The target was an RNA-binding S4 domain-containing protein from a Rikenellaceae bacterium, possibly just one domain of it, and the binder was a 79-residue miniprotein.

Target sequence: MNRPELQGLGLPERCTLPTESSDKEDDCVRVLRDELGGMAERKLLYTKLVNVLGITDSYARTKVARSISKGVILCNDNSIVTLP

Starting binder: DEPYRVEEVPEDDDDELTTVIFRFKKGKKELAYEIAKAITDAVVIVEYDDDKGTWDIVVVGKMSAEEAKRIVEEVIKSA

Folding the sequences together gives this model.
Amino acid sequence: MNRPELQGLGLPERCTLPTESSDKEDDCVRVLRDELGGMAERKLLYTKLVNVLGITDSYARTKVARSISKGVILCNDNSIVTLP
Amino acid sequence: DEPYRVEEVPEDDDDELTTVIFRFKKGKKELAYEIAKAITDAVVIVEYDDDKGTWDIVVVGKMSAEEAKRIVEEVIKSA
């Protein structure tokens, strides 16, 4: 006995379409989580952002600063960034 | 010649935050930190860029790039 909404769930195609608030996941959060395990030196995060997103070093630095300003990542000791 | 370079970073997200980077020549560490202390209404990160040989001040906040430049110039003038 199954109902479609549960369906099997991990329905990747439609389950996200109408509620895409998480669609705009912060790039720094995603890269820090997926590439760096949720904690890294800030400069390593810059390097990963440059490599993964194909952006400039300057833009990567500003993305990190903006993410800290928004509170979606934390910067400890002005050198280590972590997920909240 | 120029005491610093300015880069205004275009945003691809409409979060109403202005982002600007001030880049100072090597040897300007203390000046960079004084500027960071003067900018209190924004997130400020001071770091040295080995590739460019610059002390960078990354400013993110709701203040305009022009207001940030005014604060920077005020501190420079006072130094």

The site was a helical surface where the target's basic Arg42, Lys43, Arg61 and Arg66 lay among Tyr46, Asp57, Ser58, Tyr59, Thr62, Ala65, Ile68 and Ser69. The binder faced it with a four-stranded sheet and an acidic loop. All structures and outcomes here were computed, not measured in experiments. Each mutant was made by changing the baseline, meaning the best binder up to that point.

## Mutant 1: Val58 to Ile

With Val58 changed to Ile, the binder was predicted to bind more tightly. On strand 4, the valine had only grazed the target's Arg61 and Ala65, whereas isoleucine packed against Arg61. Its extra carbon probably filled a gap while keeping the branched shape that suits a strand. This became the baseline.

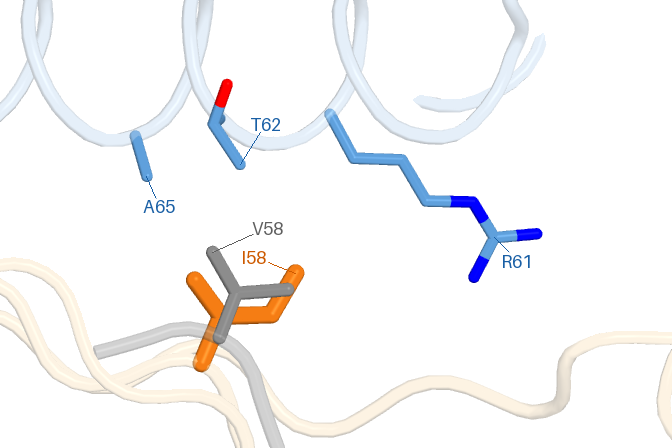
Val58 to Ile near the target's Arg61, Thr62 and Ala65, with the old side chain gray, the new one orange and target residues blue. Here and below, any dashes link polar atoms that lie close in one sampled model; some don't hold up in repeat predictions, and the text doesn't count them.

## Mutant 2: Val9 to Ser, Val46 to Trp

Changing Val9 to Ser and Val46 to Trp left predicted binding about where it was. In the loop, Val9 had packed against the target's Thr62, while serine merely brushed Arg66. On strand 3, Trp46 made a backbone hydrogen bond to the target's Asn78, which valine had hardly reached. The binder's Asp13 also lost its salt bridges. Gains and losses may have cancelled, and neither change was kept.

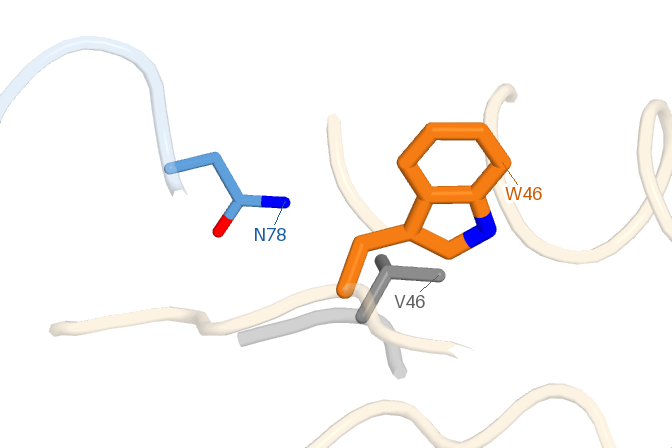
Val46 to Trp beside the target's Asn78.

## Mutant 3: Glu11 to Asp

Glu11 to Asp made no real difference to modelled binding. The shorter acid formed a salt bridge with the target's Arg66, which glutamate had only skimmed, but the binder's Asp13 lost its bridge to Lys70 on the target. The loop seemed to trade one charge pair for another, and the baseline stood.

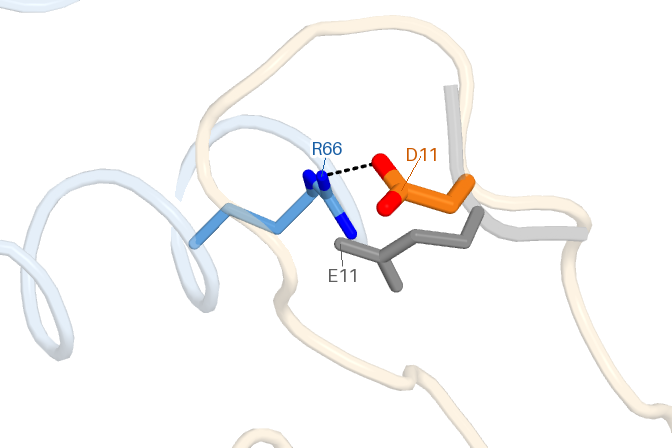
Glu11 to Asp beside the target's Arg66.

## Mutant 4: Tyr33 to Phe, Val46 to Ala, Asp56 to Ser

Against the baseline, the mutant with Tyr33 to Phe, Val46 to Ala and Asp56 to Ser was predicted to be the weaker binder. It had no reliable docked position, so its contacts were unknown. Tyr33 on helix 1 and Val46 had been marginal contacts near the target's Asn78, while Asp56 on strand 4 had paired with its Arg61. Lost charge or poorer packing within the binder could have contributed, but the changes could not be separated. All were dropped.

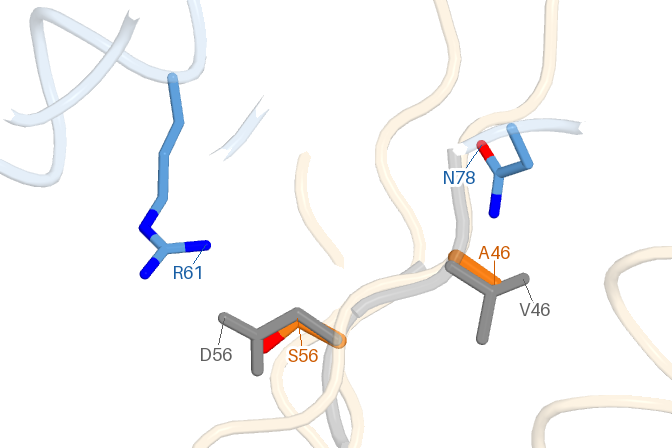
Val46 to Ala and Asp56 to Ser, with the target's Arg61 and Asn78.

## Mutant 5: Leu17 to Met, Glu47 to Ala

Taken together, Leu17 to Met and Glu47 to Ala were expected to bind far less tightly, and were discarded. No convincing complex emerged. Leu17 in the loop had hydrogen-bonded to the target's Arg66 through its backbone, which methionine could also do. Glu47 on strand 3 had bridged the target's Arg42 and Arg61 and hydrogen-bonded to Tyr46. Alanine can do none of that, making it the likelier cause, though it was not tested alone.

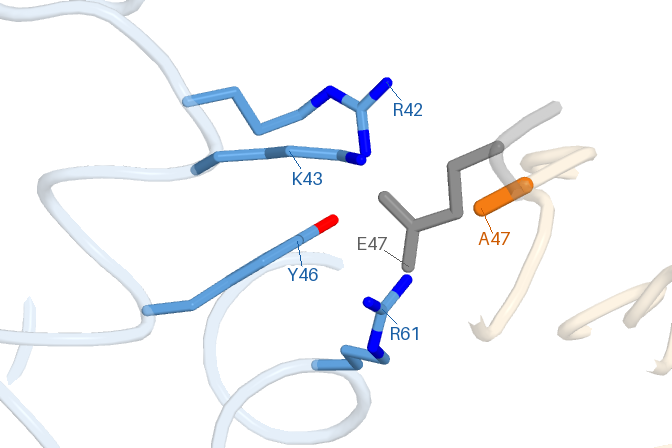
Glu47 to Ala, facing the target's Arg42, Lys43, Tyr46 and Arg61.

## Mutant 6: Val60 to Trp

Val60 to Trp gave a much worse predicted binder, with no trustworthy placement on the target. The valine on strand 4 had nestled against the target's Ala65, Arg66 and Ser69. That space was probably too tight for an indole ring, and valine stayed.

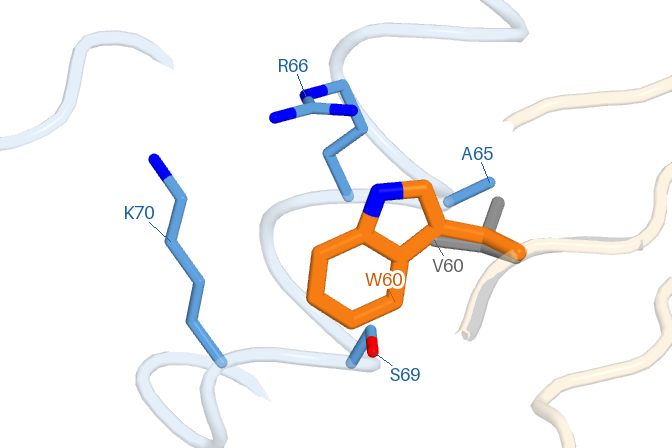
Val60 to Trp laid onto the earlier design's pose, with the target's Ala65, Arg66, Ser69 and Lys70.

## Mutant 7: Val43 to Phe

Once Val43 became Phe, the modelled binder held the target more tightly. On strand 3, valine had packed against the target's Ile68 and Ser69, and the ring reached Ala65 as well, apparently covering more of this uncharged patch. Elsewhere the binder's Val9 and Ile21 gained packing and its Arg23 hydrogen-bonded to the target's Ser58, although Glu47 stopped packing against the target's Arg61. Phe43 joined the baseline.

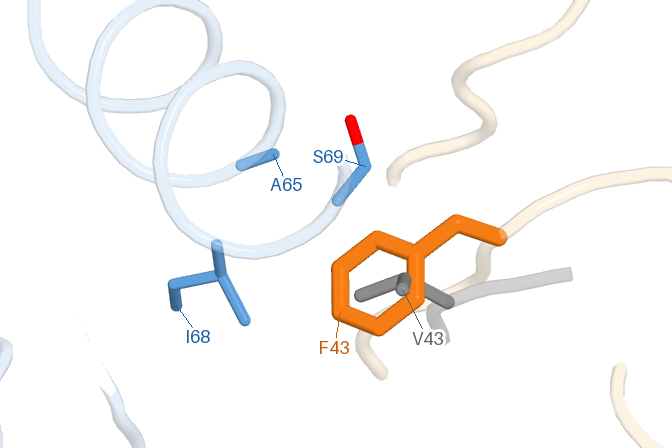
Val43 to Phe against the target's Ala65, Ile68 and Ser69.

## Mutant 8: Glu47 to Arg

Changing Glu47 to Arg sharply weakened predicted binding and left no credible pose. A positive charge replaced the acid that had linked the target's Arg42, Arg61 and Tyr46, presumably turning attraction into repulsion. Together with the alanine mutant, this suggested that the position needed an acid. Glu47 was retained.

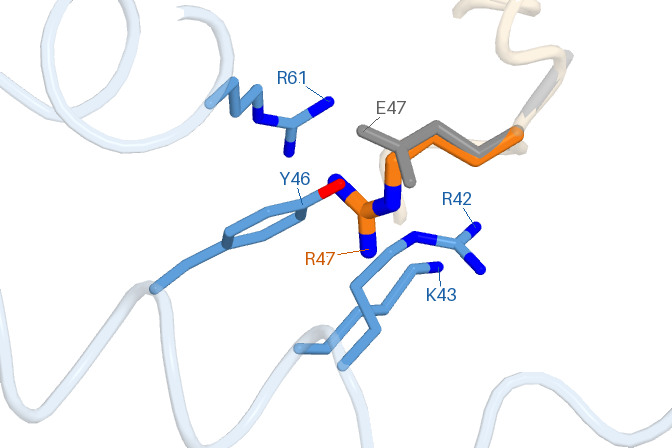
Glu47 to Arg laid onto the earlier design's pose, with the target's Arg42, Lys43, Tyr46 and Arg61.

## Mutant 9: Glu8 to Ile

For Glu8 to Ile, the computed result was essentially no difference. Neither side chain at this strand 1 position made lasting contact with the target, so the added hydrophobic surface had nothing there to bury against. The change was not kept.

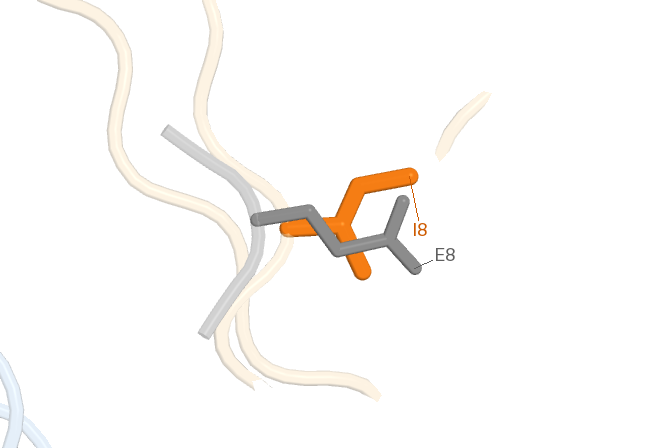
Glu8 to Ile, with no target residue close enough to draw.

## Mutant 10: Glu11 to Asp, Asp49 to Asn, Lys77 to Ala

Compared with the baseline, the combination of Glu11 to Asp, Asp49 to Asn and Lys77 to Ala was predicted to be the stronger binder. Asp11 again bridged to the target's Arg66. On strand 3, Asp49 had paired with the target's Arg61 but also sat near its like-charged Asp57, and neutral asparagine only grazed both. Position 77, on helix 2, had no steady contact either way.

The binder's Ile58 gained packing against the target's Thr62. Its Arg23 no longer sat close to the target's Arg61, though its Asp56 lost a salt bridge there and Leu17 lost its backbone hydrogen bond. Relief of repulsion may have helped, but no single change could be credited. All three were carried forward.

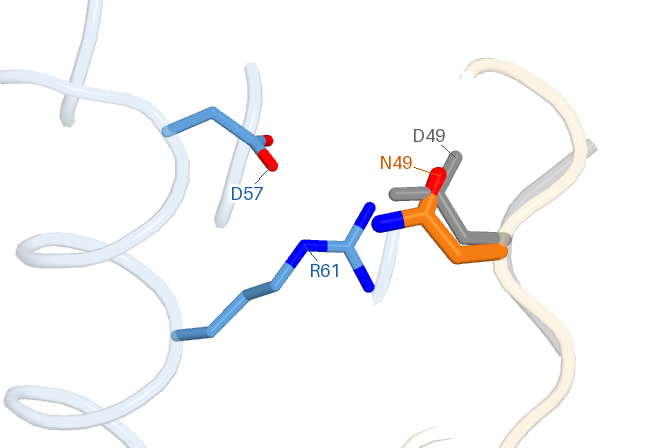
Asp49 to Asn near the target's Asp57 and Arg61.

## Mutant 11: Val60 to Ile

On its own, Val60 to Ile was expected to bind less tightly. Isoleucine packed against the target's Ala65 and Arg66 as valine had, but the binder's Asp15 and Thr19 lost their bonds to Arg66, and its Asp51 came near the target's Asp57. As with tryptophan, extra bulk seemed to disturb a close fit, so valine remained.

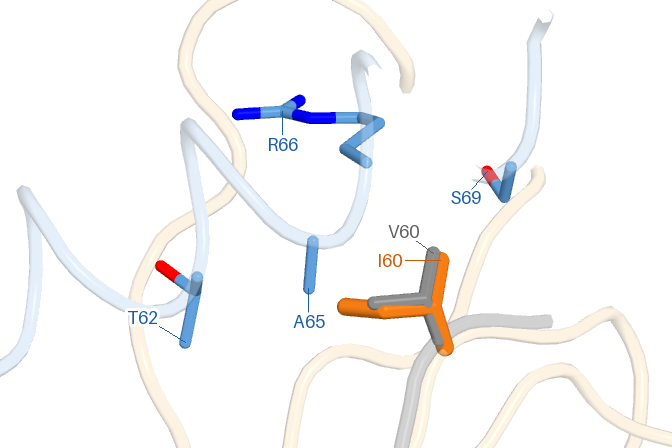
Val60 to Ile among the target's Thr62, Ala65, Arg66 and Ser69.

## Mutant 12: Thr19 to Ser, Tyr48 to Phe

Thr19 to Ser with Tyr48 to Phe gave a better predicted binder and became the baseline. On strand 2, serine still packed against the target's Thr62 but lacked threonine's hydrogen bond to Arg66. On strand 3, Phe48 kept the backbone hydrogen bond to the target's Lys43, which needs no ring hydroxyl. These contacts did not explain the gain.

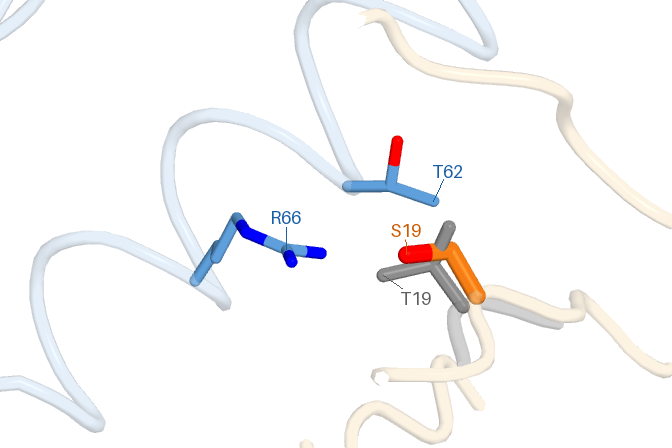
Thr19 to Ser near the target's Thr62 and Arg66.

## Mutant 13: Asp12 to Pro, Val20 to Ile, Ala38 to Gly

With Asp12 to Pro, Val20 to Ile and Ala38 to Gly, modelled binding became looser. Proline packed against the target's Tyr59 but gave up aspartate's hydrogen bond to it. Position 20 on strand 2 and position 38 on helix 1 stayed out of contact. The binder's Asp13, Asp15 and Leu17 lost contacts with the target's Arg66, while its Asp50 gained a bridge to Lys43. Proline may have reshaped the loop, or glycine destabilized the helix. The set was dropped.

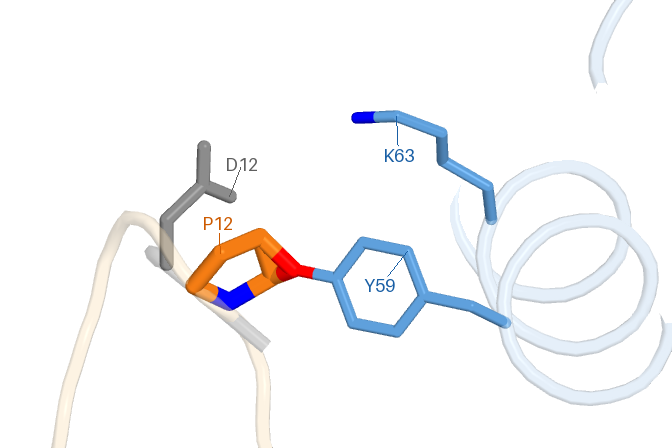
Asp12 to Pro near the target's Tyr59 and Lys63.

## Mutant 14: Glu16 to Asp

Shortening Glu16 to Asp left predicted binding much as it was. This loop residue kept its charge and had no steady target contact in either form. The baseline stood.

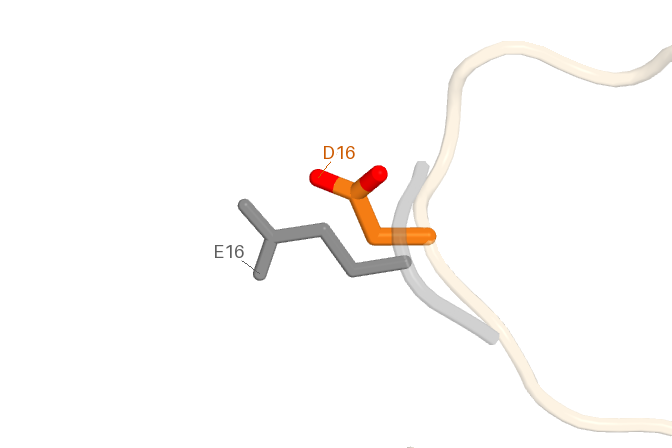
Glu16 to Asp, with no target residue within drawing range.

## Mutant 15: Arg5 to Thr

Arg5 to Thr brought no clear computed gain or loss, and was not adopted. Neither residue on strand 1 engaged the target. The binder's Val60 picked up packing against the target's Thr62 while Asp13 lost its bridge to the target's Arg66, with little net effect.

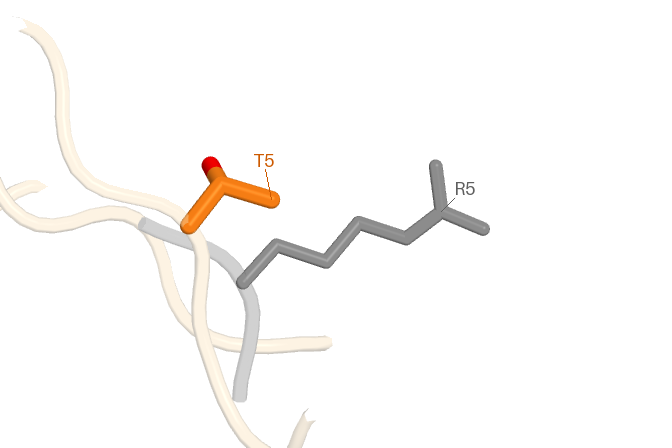
Arg5 to Thr, with no target residue near enough to show.

## Mutant 16: Ile21 to Lys

Next to the baseline, Ile21 to Lys was predicted to be a far weaker binder. On strand 2, isoleucine had packed against the target's Ser58 and Thr62. Lysine instead hydrogen-bonded to Ser58, including its backbone, and the binder's Val9 and Ser19 lost packing too, despite some new contacts from Leu17 and Ile58. Hydrogen bonds probably could not repay the cost of putting a positive charge into a packed spot on a basic surface. Ile21 stayed.

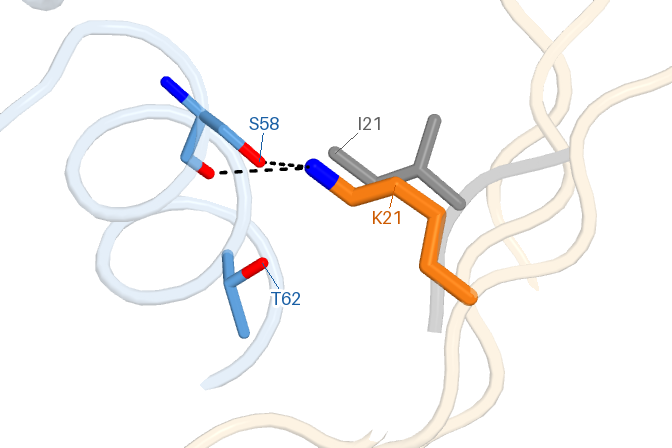
Ile21 to Lys against the target's Ser58 and Thr62.

## Mutant 17: Val20 to Ile

Taken alone, Val20 to Ile was expected to bind about as tightly as the baseline, and was not kept. Position 20 again made no steady contact. The binder's Asp13 and Asp15 lost their bridges to the target's Arg66, while Val60 gained packing against its Thr62. This suggested that mutant 13's decline involved the proline or glycine, rather than Ile20 or those two bridges alone.

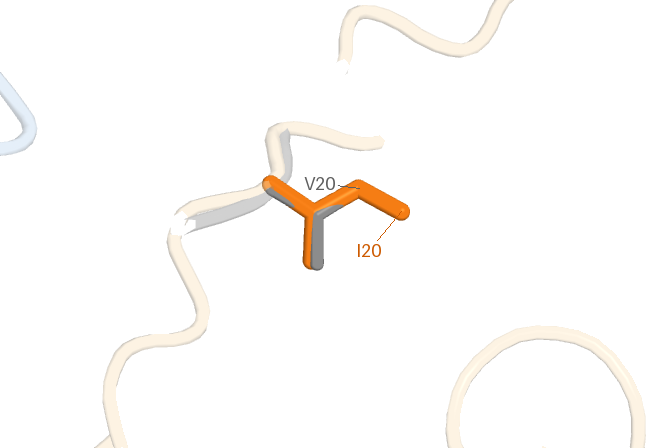
Val20 to Ile, with no target residue close enough to draw.

## What this target wants

The best design was mutant 12, which had a confidently modelled interface and was predicted to bind far better than the start. It carried Glu11 to Asp, Thr19 to Ser, Val43 to Phe, Tyr48 to Phe, Asp49 to Asn, Val58 to Ile and Lys77 to Ala.

Final binder: DEPYRVEEVPDDDDDELTSVIFRFKKGKKELAYEIAKAITDAFVIVEFNDDKGTWDIIVVGKMSAEEAKRIVEEVIASA

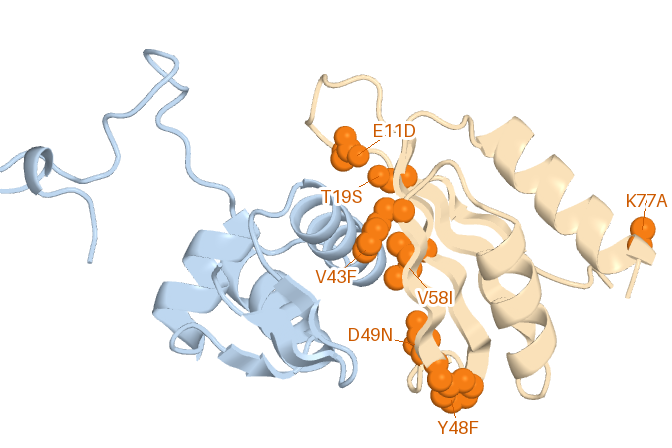
The final complex, with the target pale blue, the binder pale orange and side chains that differ from the start as orange spheres.

The predictions favored an acid at binder position 47, between the target's Arg42, Arg61 and Tyr46, and hydrophobic side chains sized to their places along the sheet. That meant Phe43 over the target's Ala65, Ile68 and Ser69, Ile58 against its Arg61 and Thr62, Ile21 against its Ser58 and Thr62, and a compact Val60 against its Ala65 and Arg66. The binder's acidic loop complemented the target's Arg66, although individual salt bridges there appeared expendable, and the favored design had neutral Asn49 near the target's Asp57.

The predictions disfavored a positive charge at binder positions 21 or 47 and extra bulk at 60. Changes away from the interface, at 5, 8, 16 and 20, offered little.